Side-chain changes in a minibinder against a Kocuria HtaA domain-containing protein

The target, an HtaA domain-containing protein from an unclassified Kocuria, or possibly one domain of it: MNTSRNVVIEWGIRSSFVSYVEALPDGRVQVGDGAQRSEDHAFLFPGILQPTGDIHCTGFVRFGGHRGMLSVMFEDFRIHRNQEVCAHVNGAECCIATLSNGREGPGERLVFEKVTLTDDGAFVLGDIYRPGDPLRPLTIVPRGHPAEFGTERLSKGIYAVP

The starting binder, 74 residues long: MSERKRRLFDKYTEQFQRTMKELKEELSEKLAASSSEEERERIIRQLRFLEKLEATYPQRVMAQIEREDRAERQ

Structure prediction before any mutation:
């Protein structure tokens, strides 16, 4: 039976934060180490679903602006069985969000419609957002391998790629 | 805290304070010169964002320095 499965985590984090950074004259949003960015401003992180139900991802996203005063890097995302979304944020482990209302979507996707910012997540975002604030839905997409991004048959709904 | 960490903190703080002052001054000048309500709202959002970054800076930079220190010990 299955021991581990390749997945992709699609998550836009918070649209207002991403848009704010992109609107800055010196704003930058950068992905790497296998992470990719979809056309609708979601991020795609390759990962492995363990038999325990935990998911461990690779890839990073980095936000910069205001001459370096804004500098936030998310990397090493993990989704735990208890539905906490954690990552290293600027190198420090932080459980950023909790997931709720998981449902099956097209193509065996698991979609979490309710994603909620934690106290720690709010702090790493500079307390611009409050604990409990809603974040973008998070989708777990099954794959045969860590994804070659820019692909193909993602659902038309939440994260369609042109 | 080690002498290296103290020196990094002081250096980063000095650079941060100078840059923050310059950014706030530039945005304040743009706000005063703005004739568009939409532009004024954008500038006010930026000033509020900078204020929050300033308020949390000591904790954020200390977390960064501590992370670097732990990585070196491993």
């Amino acid at each position: 039976m299955n021991t581990s499965r390749n997945v992709v985590i699609e998550w836009g984090i918070r649209s207002s934060f991403v848009s704010y950074v992109e609107a800055l004259p010196d704003g930058r949003v950068q992905v790497g180490d296998g992470a990719q960015r979809s056309e609708d401003h979601a991020f795609l992180f390759p990962g492995i679903l363990q038999p325990t139900g935990d998911i461990h991802c690779t890839g990073f996203v980095r936000f910069g602006g205001h001459r370096g005063m804004l500098s936030v890097m998310f990397e090493d995302f993990r989704i735990h069985r208890n539905q906490e979304v954690c990552a290293h944020v600027n190198g420090a482990e932080c459980c950023i969000a909790t997931l709720s209302n998981g449902r099956e979507g097209p193509g065996e996707r698991l979609v979490f419609e309710k994603v909620t910012l934690t106290d720690d997540g709010a702090f790493v975002l500079g307390d611009i957002y409050r604990p409990g604030d809603p974040l973008r839905p998070l989708t777990i997409v099954p794959r045969g391998h860590p994804a070659e991004f820019g692909t193909e048959r993602l659902s038309k709904g939440i994260y369609a790629v042109p | 805290m080690s002498e290296r960490k103290r020196r990094l903190f002081d250096k980063y703080t000095e650079q941060f304070q100078r840059t923050m002052k310059e950014l706030k001054e530039e945005l304040s000048e743009k706000l005063a010169a703005s004739s568009s309500e939409e532009e004024r709202e954008r500038i006010i959002r930026q000033l509020r964002f900078l204020e929050k970054l300033e308020a949390t800076y000591p904790q954020r930079v200390m977390a960064q320095i501590e992370r670097e220190d732990r990585a070196e010990r491993q």

In the starting model, two binder helices lay across a site made largely of loops. Helix 1 covered the target's His66, Arg67 and Met69. Helix 2 ran from the target's Tyr20 and Leu24, past Leu70 and Ile128, to Asp127, Phe123 and the region around Asn90. Nothing was measured; all structures and outcomes were computational predictions. Each mutant was made from, and compared with, the best design so far, called the template.

1. Engineered into the starting design, F49E/R60S was predicted to loosen binding greatly. The binder's Phe49 had sat among the target's Tyr20, His66, Leu70 and Ile128, while Arg60 only grazed the surface. The mutant could not be placed reliably. Putting a carboxylate in that largely nonpolar pocket was the likelier cause, though the two changes were not separated.

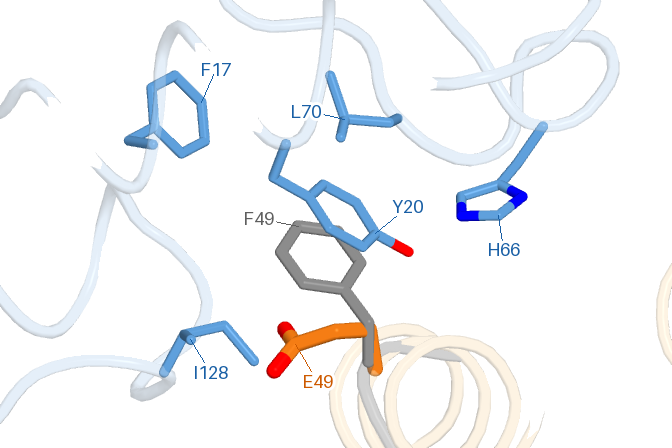
F49E on the template's pose, with the old side chain gray, the new one orange, and target Tyr20, His66, Leu70 and Ile128 blue. In every panel, a dashed line is a polar contact in that particular model; the text follows the consensus of the predictions, so the two can differ.

2. Once M20Y/T56N was introduced, the modelled interaction strengthened greatly, and this mutant became the template. The new tyrosine lay against target Met69, as the methionine had. Binder Asn56 hydrogen-bonded to target Asp127, which threonine had merely touched, and binder Arg60 gained a salt bridge to that aspartate and a hydrogen bond to the backbone of target Phe123. Better polar pairing probably helped, although the tyrosine may also have contributed.

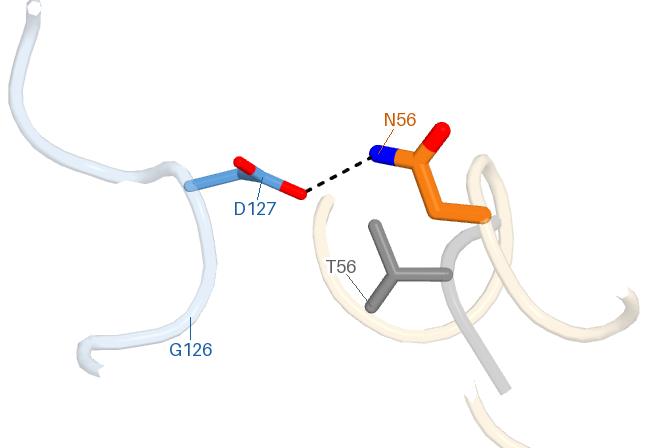
T56N beside target Gly126 and Asp127.

3. Put simply, Q46M/L50E made the binder stick far less tightly in the prediction. Binder Gln46 had rested on the target's Tyr20, Leu24 and His66, and binder Leu50 on the target's His66 and Met69. No dependable complex emerged, but glutamate would plausibly pay to shed its water where leucine had fitted.

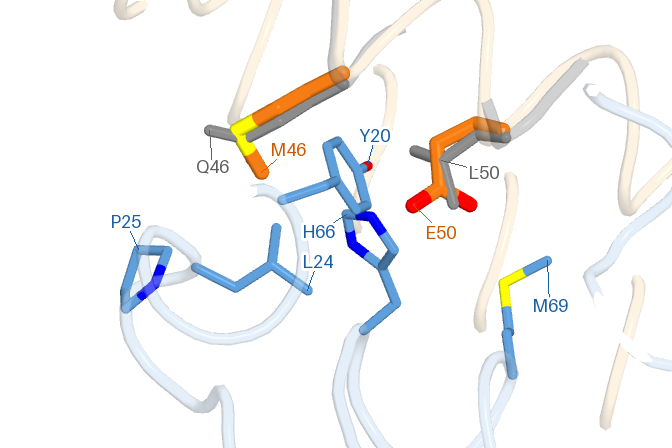
Q46M/L50E on the template's pose, near target Tyr20, Leu24, His66 and Met69.

4. With L50F/R70L, the computed affinity fell steeply. Binder Arg70 had only brushed target Gly91 and Ala92, so suspicion fell more on position 50, where a rigid ring may have crowded target His66 and Met69. There was no trustworthy pose in which to check this.

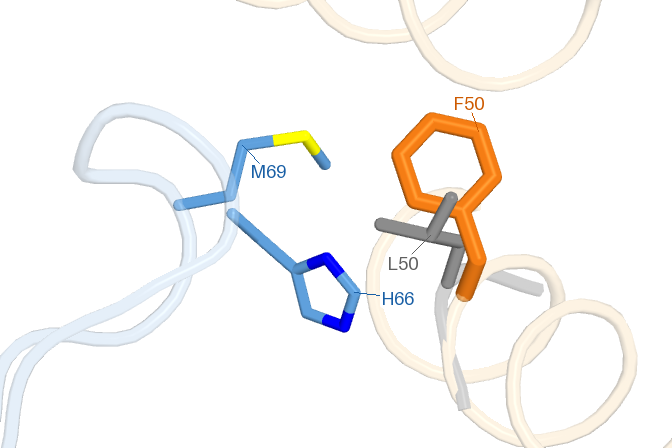
L50F on the template's pose, beside target His66 and Met69.

5. The next mutant, L23P/E26P, was predicted to be a much looser binder than the template. Binder Leu23 had leaned on target His66 and Arg67, and binder Glu26 had formed a salt bridge with that arginine. The mutant's placement was uncertain. Besides removing both side chains, two prolines, which lack backbone amide hydrogens, probably disrupted helix 1.

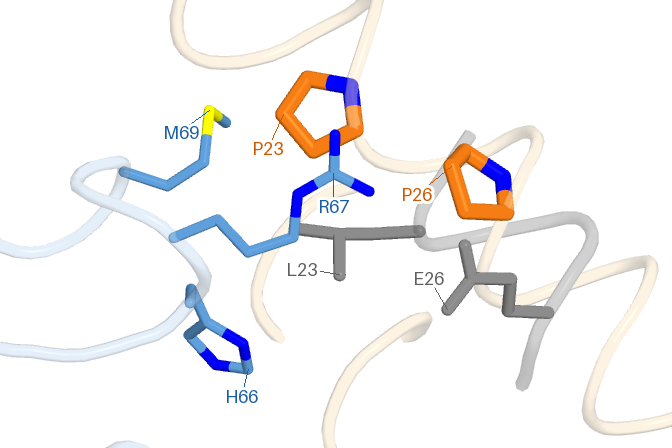
L23P/E26P with target His66, Arg67 and Met69.

6. Mutant F16W/F49D showed a large loss in predicted affinity. Binder Trp16 kept the phenylalanine's contact with target Met69. Aspartate at 49 still reached target Tyr20 and Ile128 but no longer His66, Leu70 or Gly126, and binder Gln46 came away from target Tyr20 and His66. A short, charged side chain apparently left the pocket underfilled.

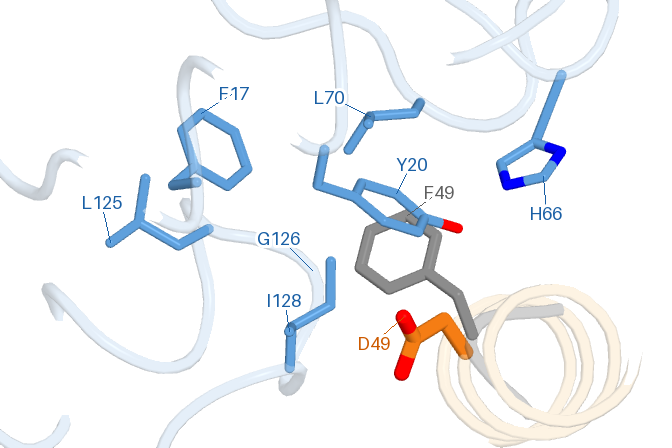
F49D among target Tyr20, His66, Leu70, Gly126 and Ile128.

7. Built into the template, F49L/L50M loosened predicted binding sharply. Binder Met50 kept the contacts with target His66 and Met69, whereas Leu49 held target Tyr20, Gly126 and Ile128 but lost His66 and Leu70. New contacts from binder Leu53 and Asn56 did not compensate. This suggested that the pocket needed the reach of a ring as well as hydrophobicity, though the methionine could not be cleared.

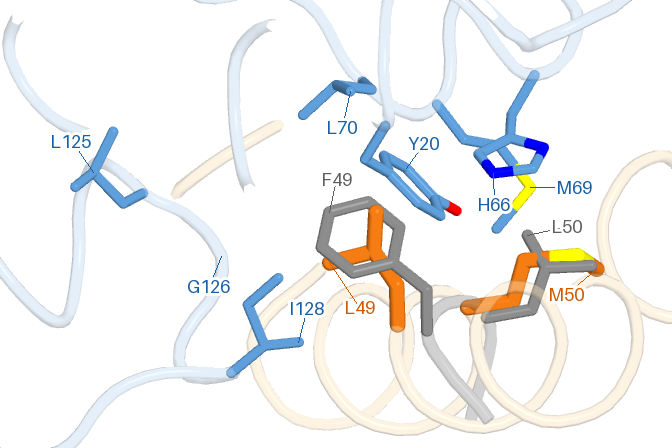
F49L/L50M with target Tyr20, His66, Met69, Leu70 and Ile128.

8. Once L50F/L53K was introduced, the computed interaction weakened severely. Both binder leucines had lain against target Met69, and the mutant had no convincing placement. Lysine would bring a charge to that nonpolar patch, but phenylalanine at 50 had already featured in a large loss, so either change could have been responsible.

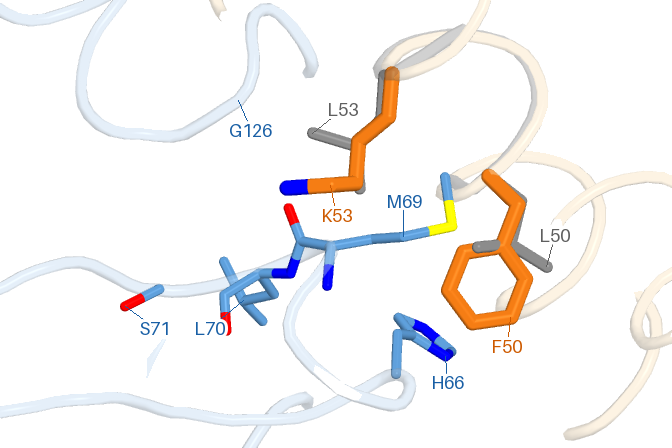
L50F/L53K on the template's pose, near target His66, Met69 and Leu70.

9. R45Q/L53E, put simply, was predicted to make the binder stick much less tightly. Binder Gln45 settled on target Tyr20, which the arginine had scarcely reached, and Glu53 still touched target Met69. However, binder Arg60 lost its salt bridge to target Asp127, and binder Arg67 left target Asn90. A carboxylate beside a methionine, and not far from an aspartate, was probably unfavorable even with the contact preserved.

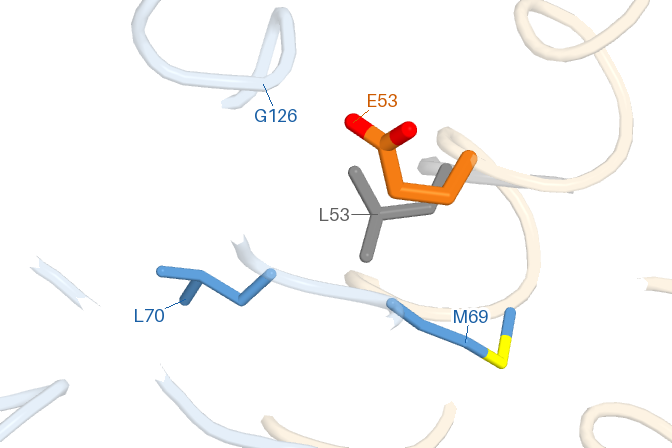
L53E beside target Met69, Leu70 and Gly126.

10. With F49L/N56Y, the expected affinity dropped a long way. The changes removed both the binder's ring from the pocket and the amide that had bonded to target Asp127. Either loss could have mattered, and the modelled complex was too uncertain to show what the new side chains did.

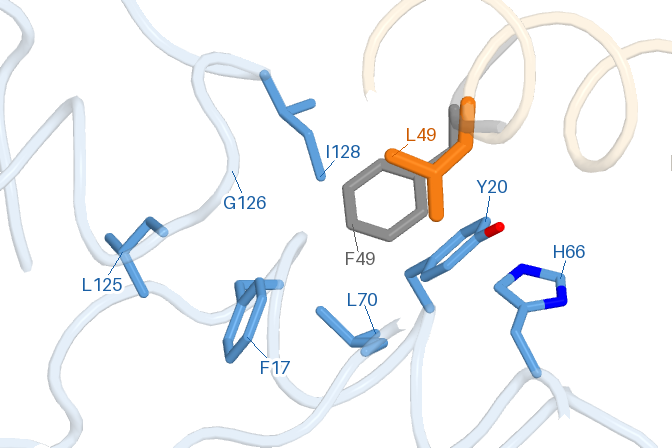
F49L among target Tyr20, His66, Leu70 and Ile128.

11. T19V/F49D was evaluated next, and was computed to be a far looser binder than the template. Binder Thr19 had touched target Arg67 and Met69; no reliable contacts could be assigned in the mutant. Since valine is about the size of threonine, aspartate in the pocket was again the stronger suspect.

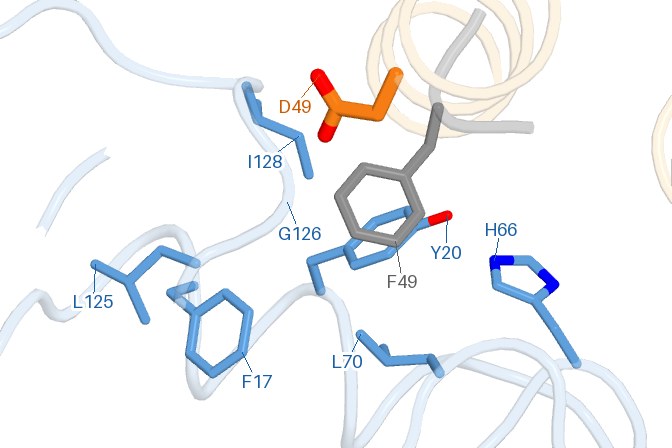
F49D with target Phe17, Tyr20, His66, Leu70 and Ile128.

12. Mutant R45A/Q59R gave a gain in predicted affinity and became the template. Binder Arg59 kept the glutamine's contact with target Phe123 and added a salt bridge to target Asp120, while position 45 remained marginal. Binder Leu53 and Arg70 also picked up target Leu70 and Gly91, respectively. Arginine seemed well suited to position 59, offering an aliphatic stem to the ring and a charge to the acid, although alanine may have helped by favoring the helix.

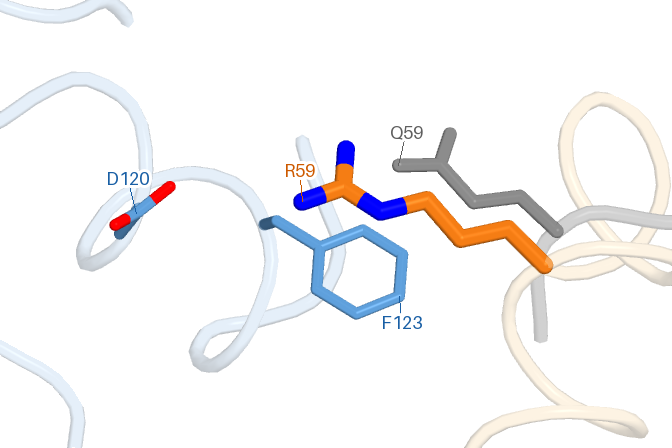
Q59R beside target Asp120 and Phe123.

13. Engineered into this template, F49Y/Y57K tightened modelled binding, and both changes were carried forward. Binder Tyr49 retained the ring's contacts with target Tyr20, His66, Leu70, Gly126 and Ile128, gave up Phe17, and hydrogen-bonded to the backbone of target Leu125. Neither residue at 57 made a lasting contact. Nearby, binder Arg48 reached target Ile128 and Asn56 recovered its bond to target Asp127, which had lapsed in the template, while binder Thr19, Leu50 and Leu53 shed some contacts. The likeliest benefit was a hydroxyl finding a backbone partner while the ring still filled the pocket.

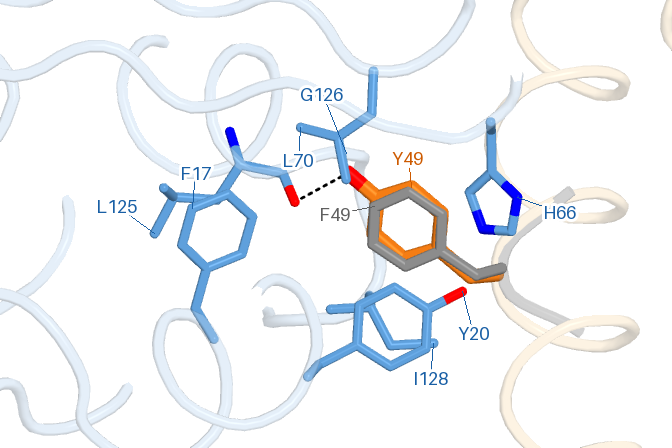
F49Y among target Tyr20, His66, Leu70, Leu125 and Ile128.

14. Once L23M/Q46R was introduced, the predicted interaction weakened. Binder Met23 added target Met69 to the leucine's contacts. Binder Arg46 kept the glutamine's partners, reached target Pro25 and hydrogen-bonded to the backbone of target Ala23. These added contacts did not explain the loss; ordering two long, flexible side chains may have cost more than it returned.

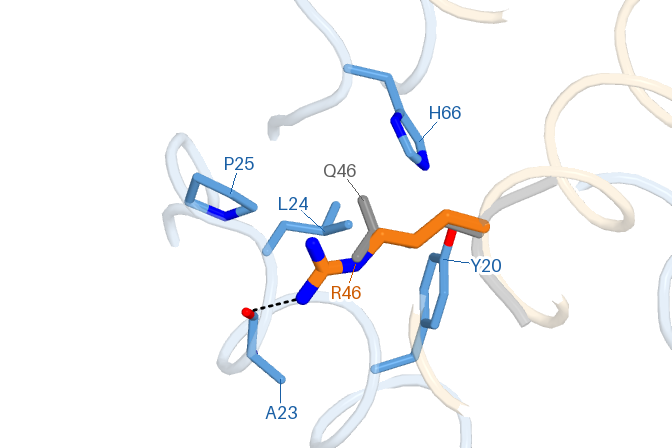
Q46R with target Tyr20, Ala23, Leu24, Pro25 and His66.

15. In short, L23N/R59Q was expected to make the binder stick less tightly. Binder Asn23 hydrogen-bonded to the backbone of target His66 but lost the leucine's contact with target Arg67. Glutamine at 59 stayed on target Phe123 without the salt bridge to Asp120, and binder Arg48, Leu53 and Arg70 also lost contacts. The result fitted a useful role for that salt bridge, though the change at 23 prevented a clean test.

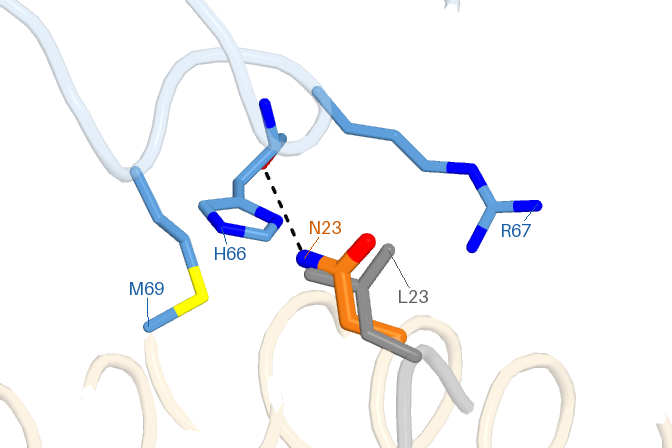
L23N beside target His66, Arg67 and Met69.

16. With A45L/Q46L, the computed affinity fell. Binder Leu45 found no steady partner, and Leu46 touched target Tyr20 and Leu24 but not His66. Binder Tyr49 also slipped off target His66 and Leu70, despite gains elsewhere. Extra hydrophobic surface at this edge seemed worth less than keeping the neighboring ring seated.

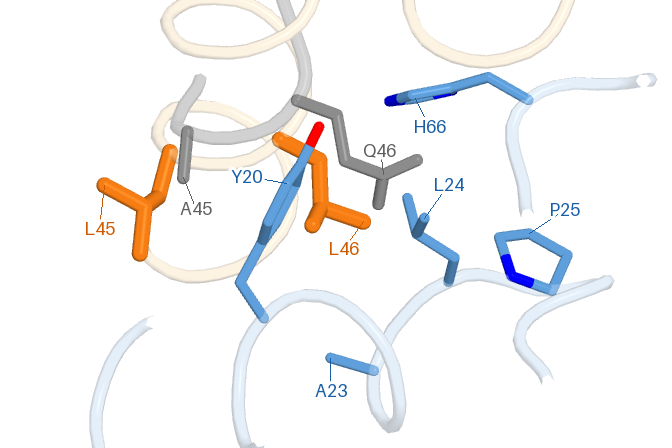
A45L/Q46L near target Tyr20, Leu24 and His66.

17. The mutant carrying Q46T/Y49S was predicted to be a much looser binder than the template. Binder Thr46 hardly reached the glutamine's former partners. Binder Ser49 hydrogen-bonded to target Tyr20 and still touched Ile128, but lost target His66, Leu70, Gly126 and the bond to Leu125. A hydroxyl without the ring was apparently a poor substitute, and the shorter residue at 46 may have compounded the loss.

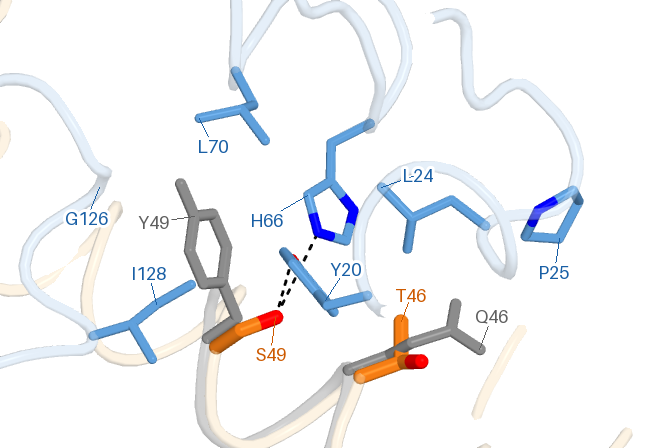
Q46T/Y49S with target Tyr20, Leu24, His66, Leu70 and Ile128.

The best design was mutant 13, which carried M20Y/R45A/F49Y/T56N/Y57K/Q59R. It had a confidently modelled interface and was predicted to bind far better than the starting design.

Its sequence: MSERKRRLFDKYTEQFQRTYKELKEELSEKLAASSSEEERERIIAQLRYLEKLEANKPRRVMAQIEREDRAERQ

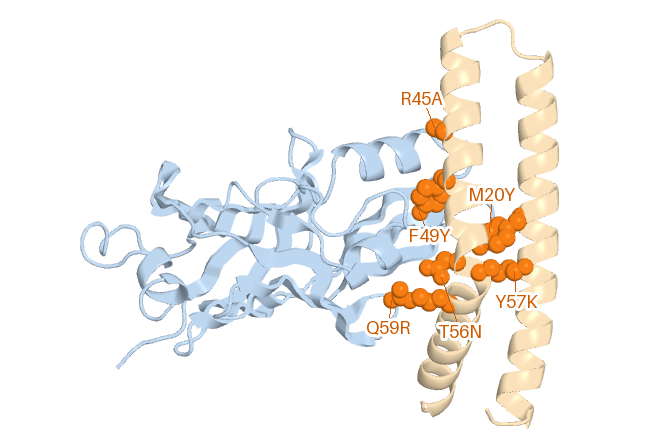
The final complex, with the target pale blue, the binder pale orange, and side chains that differ from the start as orange spheres.

The predictions favored, first, an aromatic residue at binder position 49, spanning the pocket formed by the target's Tyr20, His66, Leu70, Gly126 and Ile128. Tyrosine, which also bonded to the target's Leu125 backbone, appeared to suit it best. Around the target's Met69 and His66, the better designs kept uncharged, mostly nonpolar side chains: the binder's Phe16, Thr19, Tyr20, Leu23, Leu50 and Leu53, with Gln46 at the edge.

Beyond that core, the predictions favored complementary polar groups: binder Asn56 and Arg60 for target Asp127, and binder Arg59 for target Asp120 and Phe123. The best design also paired binder Glu26 with target Arg67, and set its own Arg67 and Arg70 by target Asn90.

They disfavored mutants with acidic, small or aliphatic residues at binder position 49, a charge at 50 or 53, a ring at 50, or prolines in helix 1. Every mutant that replaced binder Leu23 or Gln46 also fared worse, even when it added contacts. Because all changes came in pairs, each of these preferences remained an inference from the pattern across mutants.